# A minibinder for a Brassicaceae NB-ARC domain-containing protein

Our target was an NB-ARC domain-containing protein from Brassicaceae.

Target sequence: MDEDPLQILEKLLHLKSVVLRYRSFDGRKMVCSKGGFPQLCNLGISLLYDLEEWIVEEGSMPCLRTLSIWYCEKLEELPEGLKYITSLKELKITDKNKEWKTKLVPGGESYHKVQHIPSVQLHYRGEE

Starting binder: DEIEEEESSGGRTLRLIRKDKNTVNLEITKKGKSLSVEQDAPSPAALEELKKLLKEAIKKIQN

The predicted pose of the binder on its target:
Amino acid sequence: MDEDPLQILEKLLHLKSVVLRYRSFDGRKMVCSKGGFPQLCNLGISLLYDLEEWIVEEGSMPCLRTLSIWYCEKLEELPEGLKYITSLKELKITDKNKEWKTKLVPGGESYHKVQHIPSVQLHYRGEE
Amino acid sequence: DEIEEEESSGGRTLRLIRKDKNTVNLEITKKGKSLSVEQDAPSPAALEELKKLLKEAIKKIQN
Repeated sequence: MDEDPLQILEKLLHLKSVVLRYRSFDGRKMVCSKGGFPQLCNLGISLLYDLEEWIVEEGSMPCLRTLSIWYCEKLEELPEGLKYITSLKELKITDKNKEWKTKLVPGGESYHKVQHIPSVQLHYRGEE
Repeated sequence: DEIEEEESSGGRTLRLIRKDKNTVNLEITKKGKSLSVEQDAPSPAALEELKKLLKEAIKKIQN
């Protein structure tokens, strides 16, 4: 069973920004643990083609301000734990999956995960 | 685009980029896969520990 790189990185007390790019994690499940990333301000994940499930435990990333997700094609849901990250100010999602546009707006089934975030930018790049 | 430090070993490249006097960025790449981290500039000893842990992290994403 392969560990994701976040299990090592999240214990580093001083990280302010982490960006995972092109297949830096090939597993299906990624977990940000309670107490992890205590000073993290920016998290980017891109081109994690096999990622299907992302769990954020309550108390993870307490200082996170910006979250960016680019082309994680199999990730269909944002983690429920985002609702606990009240410091989060900007969410950017660029993807071919346009369900994000309907799920994450007022009235959408996943709006509760992001309603506290002042800036939510959903960019659909692909054939509509 | 000046990289302050670069070391390559075993198909792995670690690059240190100082963003300003208070901030460093480290990028580690292996076989096209990469991750980068940024933090307040550490002491020399803490920087070496950070490099060691990044090398450990990228080993796990290769296995």

Every structure and binding effect here was a model prediction, and experiments might tell a different story.

## p.Lys33His + p.Glu38Gln

Against the target, the p.Lys33His + p.Glu38Gln variant was predicted to perform far worse than the starting binder, which remained the current lead. Both positions lay on the binder's fourth strand. Lys33 had rested against target Arg23 and formed a salt bridge with target Asp26, while Glu38 made backbone hydrogen bonds with target Lys16 and Ser17. The variant could not be placed reliably, though a shorter, mostly neutral histidine plausibly gave up the salt bridge.

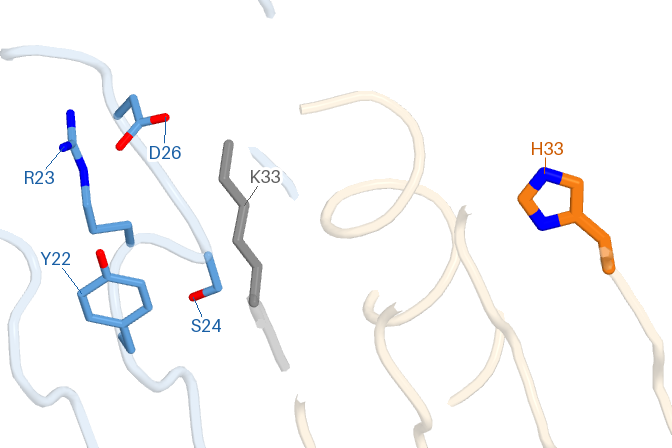
Here p.Lys33His is laid onto the earlier pose near target Arg23 and Asp26, with the old side chain gray, the new one orange and target residues blue. The close-ups each come from a single predicted structure, whose polar contacts are dashed; the text follows the consensus of the predictions, so the two can differ.

## p.Leu35Tyr + p.Ile61Phe

Judged against the current lead, p.Leu35Tyr + p.Ile61Phe sharply diminished predicted binding. On the binder's fourth strand, Leu35 had touched target Leu20, and in a binder loop, Ile61 had touched target Pro5 and Ser24. No dependable complex emerged. Either aromatic ring may have been too bulky for its site.

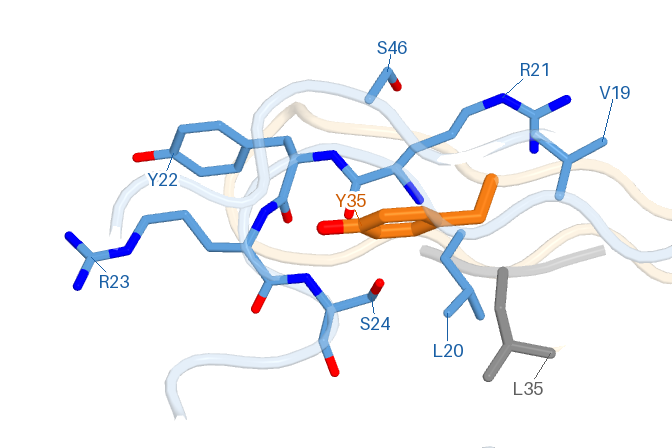
The p.Leu35Tyr mutation is overlaid on the earlier pose, near target Leu20 and Ser24.

## p.Lys33Arg + p.Glu38Asp

Applied to this binder, p.Lys33Arg + p.Glu38Asp yielded a much looser predicted complex. Both mutations preserved charge, so binder position 33 could in principle still reach target Asp26, and position 38 could still offer its backbone. Yet the binding arrangement became uncertain, and the old contacts did not explain why.

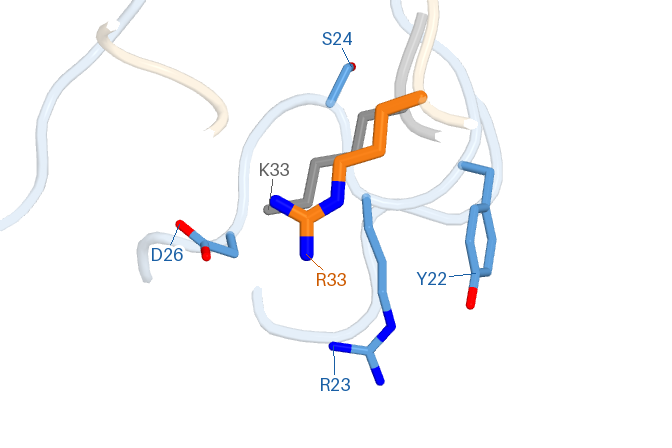
The p.Lys33Arg mutation is shown with target Tyr22, Arg23, Ser24 and Asp26.

## p.Glu56Lys + p.Ala57Ile

The p.Glu56Lys + p.Ala57Ile variant was predicted to bind better, and it became the current lead. In the binder's helix, Glu56 and Ala57 had both touched target Ile8. Lys56 kept no steady contact, but Ile57 reached both Ile8 and Leu9 on the target's helix. Elsewhere, binder Glu27 gained a salt bridge with target Arg21, and binder Val37 met target Leu9. Fuller coverage of a hydrophobic patch was a reasonable explanation, although neither mutation was tested alone.

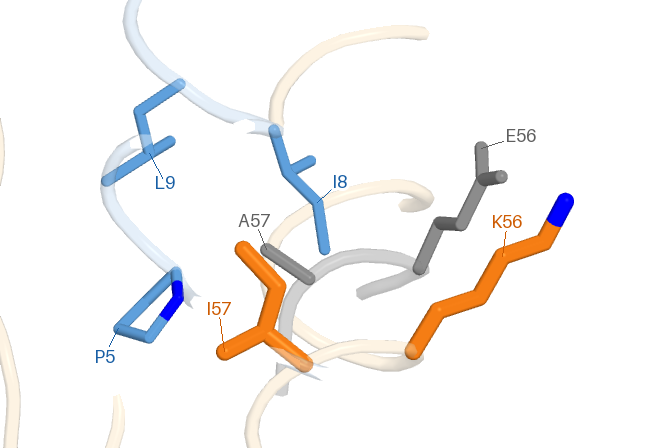
The p.Glu56Lys + p.Ala57Ile mutations appear with target Pro5, Ile8 and Leu9.

## p.Lys33Asn + p.Lys60Glu

Compared with this new lead, p.Lys33Asn + p.Lys60Glu greatly reduced computed binding. Binder Lys33 had lain against target Tyr22 and Arg23 and paired with Asp26, while Lys60, in a binder loop, paired with target Glu3. The variant had no trustworthy pose. Removing one positive charge and reversing the other probably left those target acids without partners.

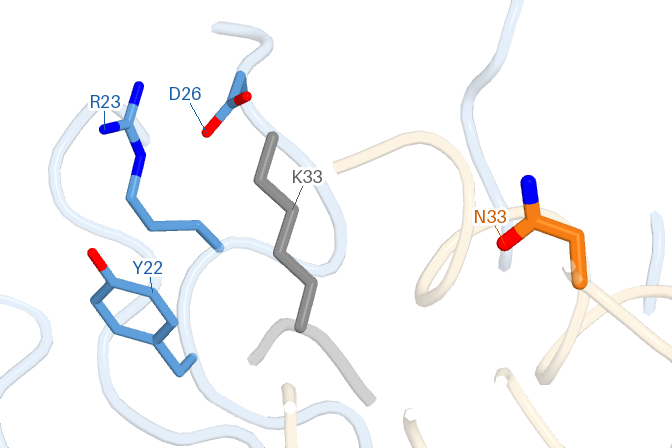
The p.Lys33Asn mutation is placed on the earlier pose beside target Tyr22, Arg23 and Asp26.

## p.Glu27Phe + p.Ser36Gln

With p.Glu27Phe + p.Ser36Gln, we obtained a far weaker predicted binder. Target Arg21 had been held by a salt bridge from Glu27, on the binder's third strand, and a hydrogen bond from binder Ser36, whose backbone also bonded to target Val19. The docking was now unresolved. Phenylalanine could not supply the charge, and glutamine may have been too long.

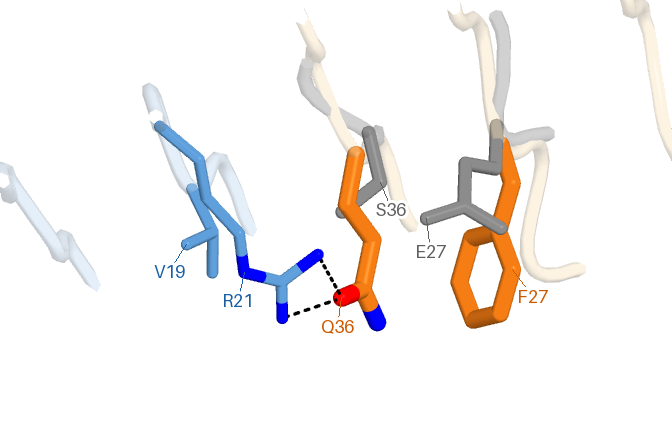
The p.Glu27Phe + p.Ser36Gln mutations are drawn with target Val19 and Arg21.

## p.Lys33Tyr + p.Asp40Glu

The p.Lys33Tyr + p.Asp40Glu form fared far worse than the current lead in the predictions. These mutations altered salt bridges at opposite ends of the binder's fourth strand, from Lys33 to target Asp26 and from Asp40 to target Lys16. No convincing pose remained. Tyrosine lacked the positive charge, while glutamate kept its negative charge but perhaps positioned it poorly.

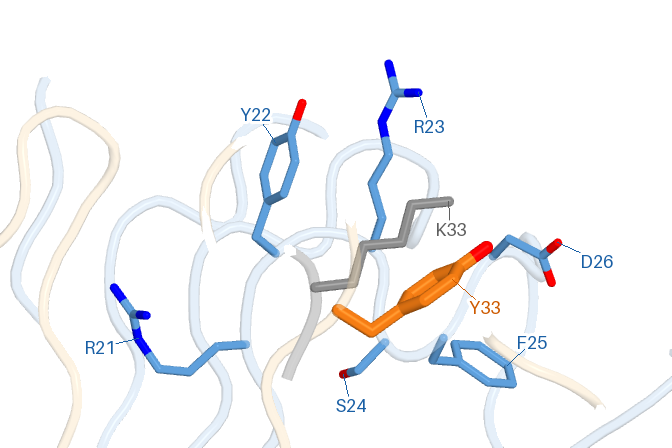
The p.Lys33Tyr mutation is shown beside the target stretch from Arg21 to Asp26.

## p.Ser36Asp + p.Val37Leu

Relative to the current lead, p.Ser36Asp + p.Val37Leu brought a steep drop in expected binding. Binder Ser36 had bonded to target Val19 and Arg21, and binder Val37 had nestled against target Leu9 and Leu15. An aspartate near Arg21 might sound attractive, but no reliable complex formed. Serine and valine both suit strands better than aspartate does, and the larger leucine may have crowded its neighbours.

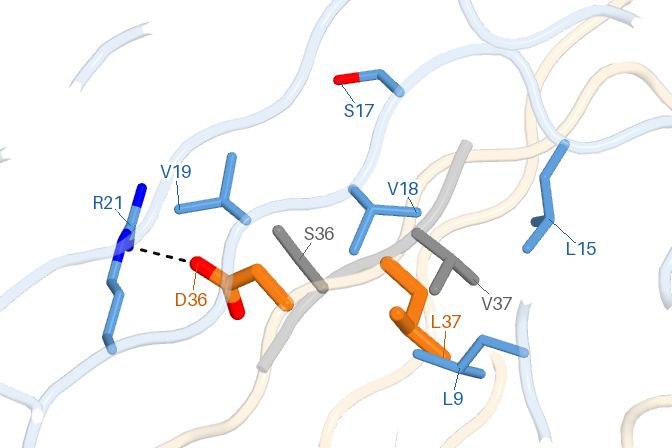
The p.Ser36Asp + p.Val37Leu mutations appear with target Leu9, Leu15, Val19 and Arg21.

## p.Ser34Thr + p.Gln39Ile

Introducing p.Ser34Thr + p.Gln39Ile loosened predicted binding considerably. On the binder's fourth strand, Ser34 had paired its backbone with target Arg21, and Gln39 had leaned on target His14. Both replacements were branched residues that normally favor strands, so the contacts offered no clear reason for the loss of a defined pose.

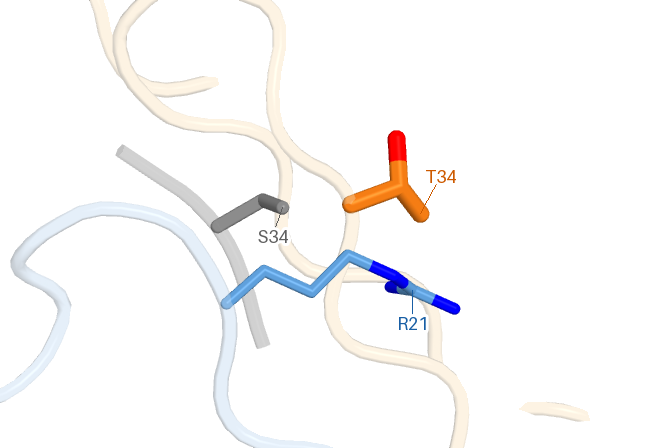
The p.Ser34Thr mutation is superimposed on the earlier pose beside target Arg21.

## p.Glu27Trp + p.Ser36Met

Against the target, p.Glu27Trp + p.Ser36Met was modelled as far poorer than the current lead. Once again, both binder side chains serving target Arg21 were replaced, this time by large hydrophobic groups, and the placement became unreliable. Losing polar partners for that arginine was a plausible cause, as was crowding.

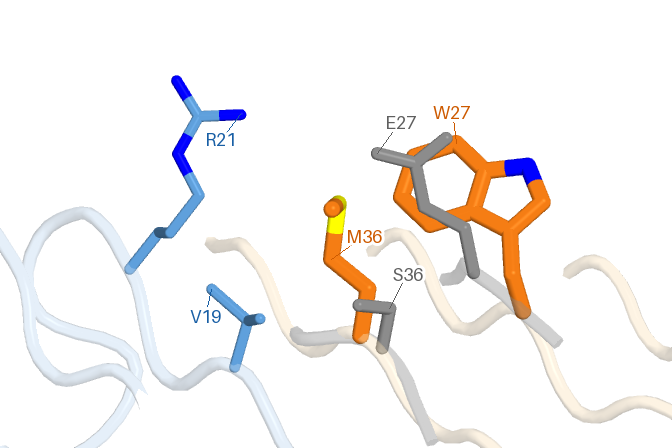
The p.Glu27Trp + p.Ser36Met mutations are shown with target Val19 and Arg21.

## p.Lys33Arg + p.Leu35Val

Judged against the current lead, p.Lys33Arg + p.Leu35Val improved predicted binding, and we carried both mutations forward. Binder Arg33 kept lysine's contacts with target Tyr22, Arg23 and Asp26, and added a hydrogen bond to the backbone of Arg23, despite the nearby like charge. Binder Val35 touched target Leu20, as leucine had. The extra bond or valine's preference for strands could have helped. Since Arg33 had also appeared in a much poorer variant, its value seemed to depend on context.

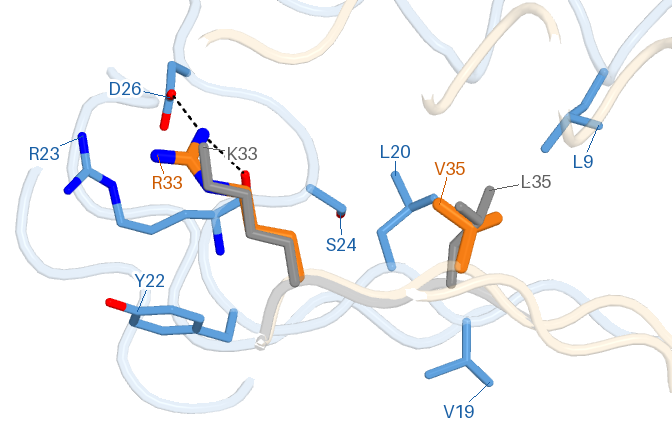
The p.Lys33Arg + p.Leu35Val mutations appear with target Leu20, Tyr22, Arg23 and Asp26.

## p.Ser34Arg + p.Glu38Asp

Applied to the new lead, p.Ser34Arg + p.Glu38Asp gave a much looser predicted binder. Binder Asp38 retained glutamate's contacts with target Lys16 and Ser17. Binder Arg34 kept the backbone pairing with target Arg21, but traded serine's additional hydrogen bond for packing that brought positive charges together. Arg21 also lost its links to binder Glu27 and Ser36, and binder Val37 shifted from target Leu9 to Val18. Repulsion around Arg21 was the likeliest reading.

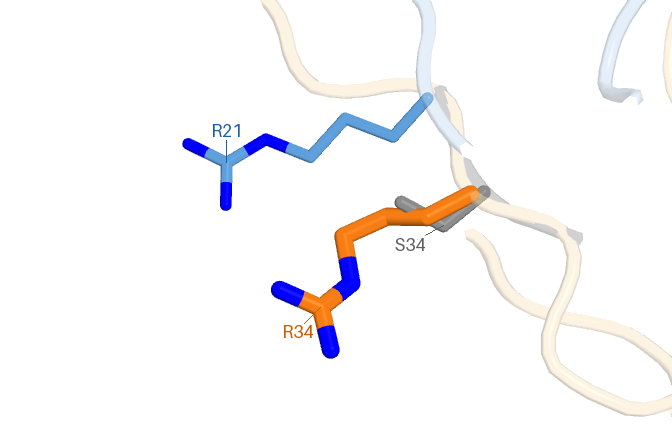
The p.Ser34Arg mutation is drawn beside target Arg21.

## p.Val35Leu + p.Ser36Trp

The p.Val35Leu + p.Ser36Trp variant fell far below the current lead in predicted binding and had no settled pose. Binder position 35 simply returned to leucine, which had contacted target Leu20 in earlier leads. That made tryptophan the stronger suspect, since it put a large ring where binder Ser36 had bonded to target Val19 and Arg21.

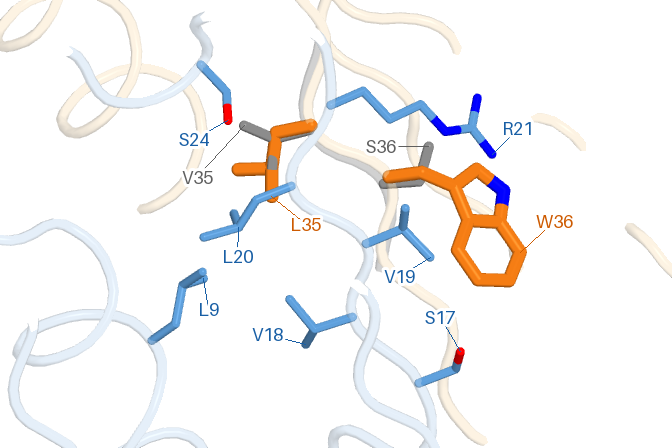
The p.Val35Leu + p.Ser36Trp mutations are shown with target Val19, Leu20 and Arg21.

## p.Glu38Asp + p.Ile61Ala

Measured against the current lead by prediction, p.Glu38Asp + p.Ile61Ala improved binding, and this variant took over. Binder Asp38 preserved the backbone bonds to target Lys16 and Ser17, while binder Ala61 gave up isoleucine's contact with target Ser24. Binder Asp40 regained its salt bridge with target Lys16, Lys56 reached target Ile8, and Val37 moved from target Leu9 to Val18. Binder Ser36 lost its bond to target Arg21.

The gain may have come from this small resettling. Asp38 had featured in two much poorer variants, so it was evidently acceptable here without being helpful everywhere.

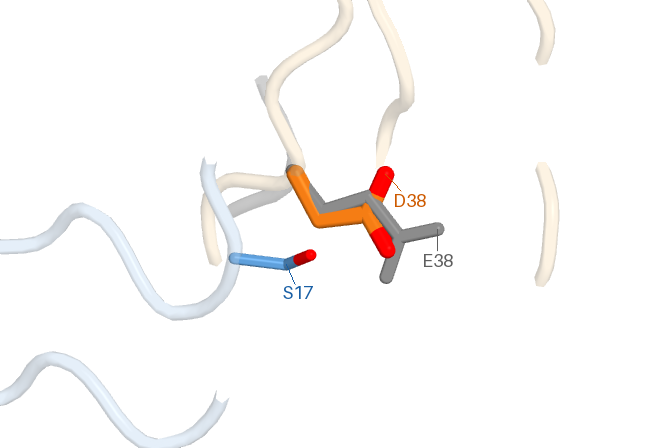
The p.Glu38Asp mutation appears beside target Ser17.

## p.Asp40Leu + p.Ala46Thr

Adding p.Asp40Leu + p.Ala46Thr produced a far looser computed binder, with no credible pose. Binder Asp40 had rested against target Lys16 and formed a salt bridge that leucine could not make. Ala46, in the binder's helix, had no lasting target contact. The lost charge was the more direct explanation, though threonine might also have disturbed the helix.

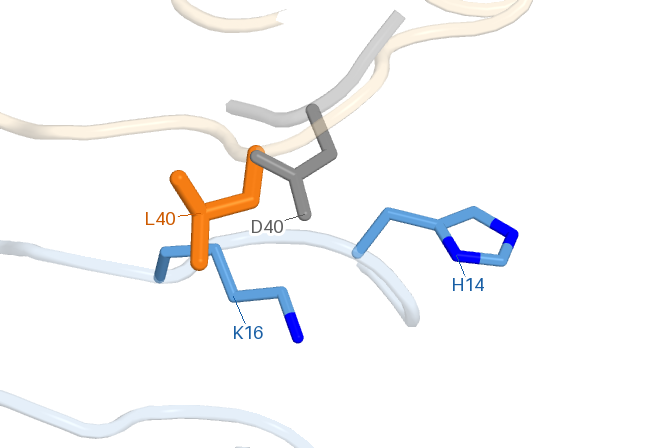
The p.Asp40Leu mutation is laid onto the earlier pose near target His14 and Lys16.

## p.Ser36Val + p.Leu50Phe

The p.Ser36Val + p.Leu50Phe form was expected to perform far worse than the current lead. Binder Ser36 had been contributing only backbone bonding to target Val19, while Leu50, in the binder's helix, touched target Leu15. The variant could not be positioned with confidence. Both mutations added bulk, which this region may not have had room for.

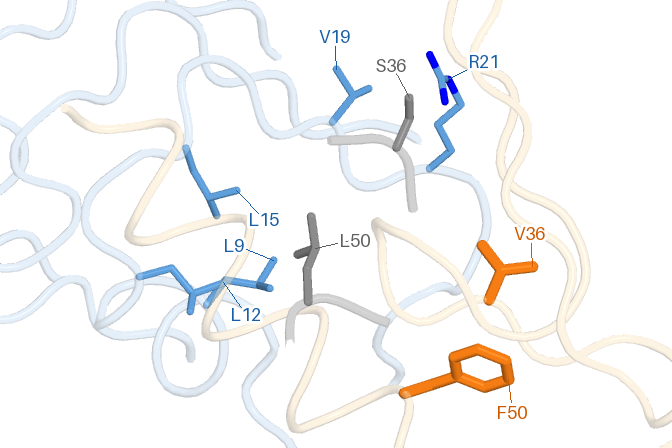
The p.Ser36Val + p.Leu50Phe mutations are overlaid on the earlier pose with target Leu12, Leu15, Val19 and Arg21.

## p.Asp40Leu + p.Leu50Ser

Set against the current lead, p.Asp40Leu + p.Leu50Ser greatly diminished predicted binding, again leaving the pose undetermined. The binder lost its acidic partner for target Lys16, and a small polar serine replaced the leucine covering target Leu15. Either loss could have been enough.

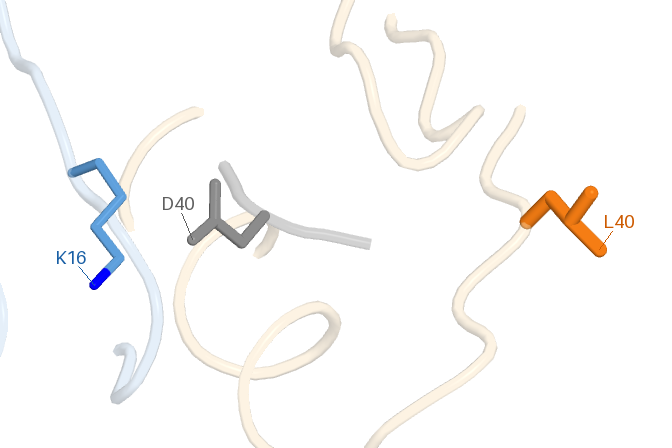
The p.Asp40Leu mutation is superimposed on the earlier pose beside target Lys16.

## p.Thr23Ile + p.Thr29Ser

Applied to this binder, p.Thr23Ile + p.Thr29Ser yielded much weaker modelled binding and no dependable complex. Both threonines sat on the binder's third strand without steady target contacts, so the interface did not explain the result. An indirect effect on the binder's sheet was possible.

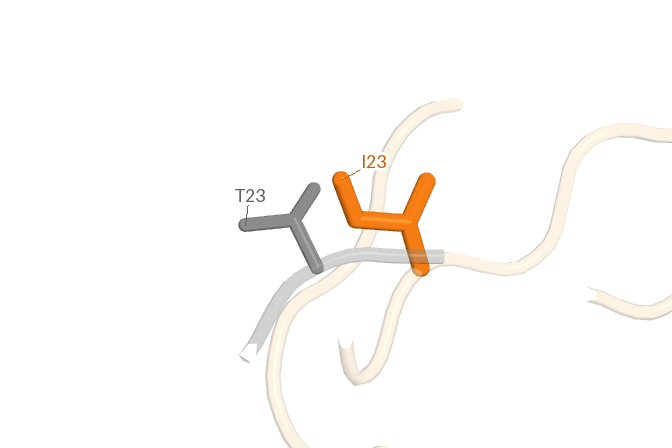
The p.Thr23Ile mutation is shown with no target residue close enough to draw.

## The resulting design

The best design overall carried p.Lys33Arg + p.Leu35Val + p.Glu38Asp + p.Glu56Lys + p.Ala57Ile + p.Ile61Ala. It was predicted to bind far better than the starting binder, with a confidently modelled interface.

Final binder: DEIEEEESSGGRTLRLIRKDKNTVNLEITKKGRSVSVDQDAPSPAALEELKKLLKKIIKKAQN

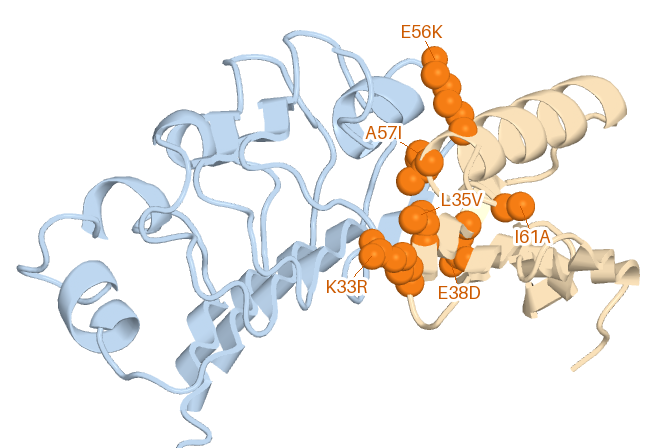
The whole final complex shows the target in pale blue, the binder in pale orange and the side chains that differ from the start as orange spheres.

## What this target wanted from a binder

The predictions favored a binder strand paired along the target's Lys16 to Arg21 stretch, through the backbones of binder positions 34, 36 and 38. Small serines suited 34 and 36, and an acid suited 38. Around that strand, they favored complementary charges: binder Arg33 for target Asp26, Glu27 for target Arg21, and Asp40 for target Lys16.

They also favored aliphatic side chains against the target's hydrophobic surface. Binder Val35 met target Leu20, Val37 met Leu15 and Val18, Leu50 met Leu15, Leu53 met Ile8 and Leu12, and Ile57 met Pro5, Ile8 and Leu9. Binder Gln39 completed the edge at target His14 and Leu15, while position 61 needed no large side chain.

The predictions disfavored aromatic bulk at these sites, replacing binder Ser36, putting a positive charge beside target Arg21, and removing the charges at binder positions 27, 33 and 40. Because mutations always came in pairs, each preference remained an inference, and even conservative changes depended on their surroundings.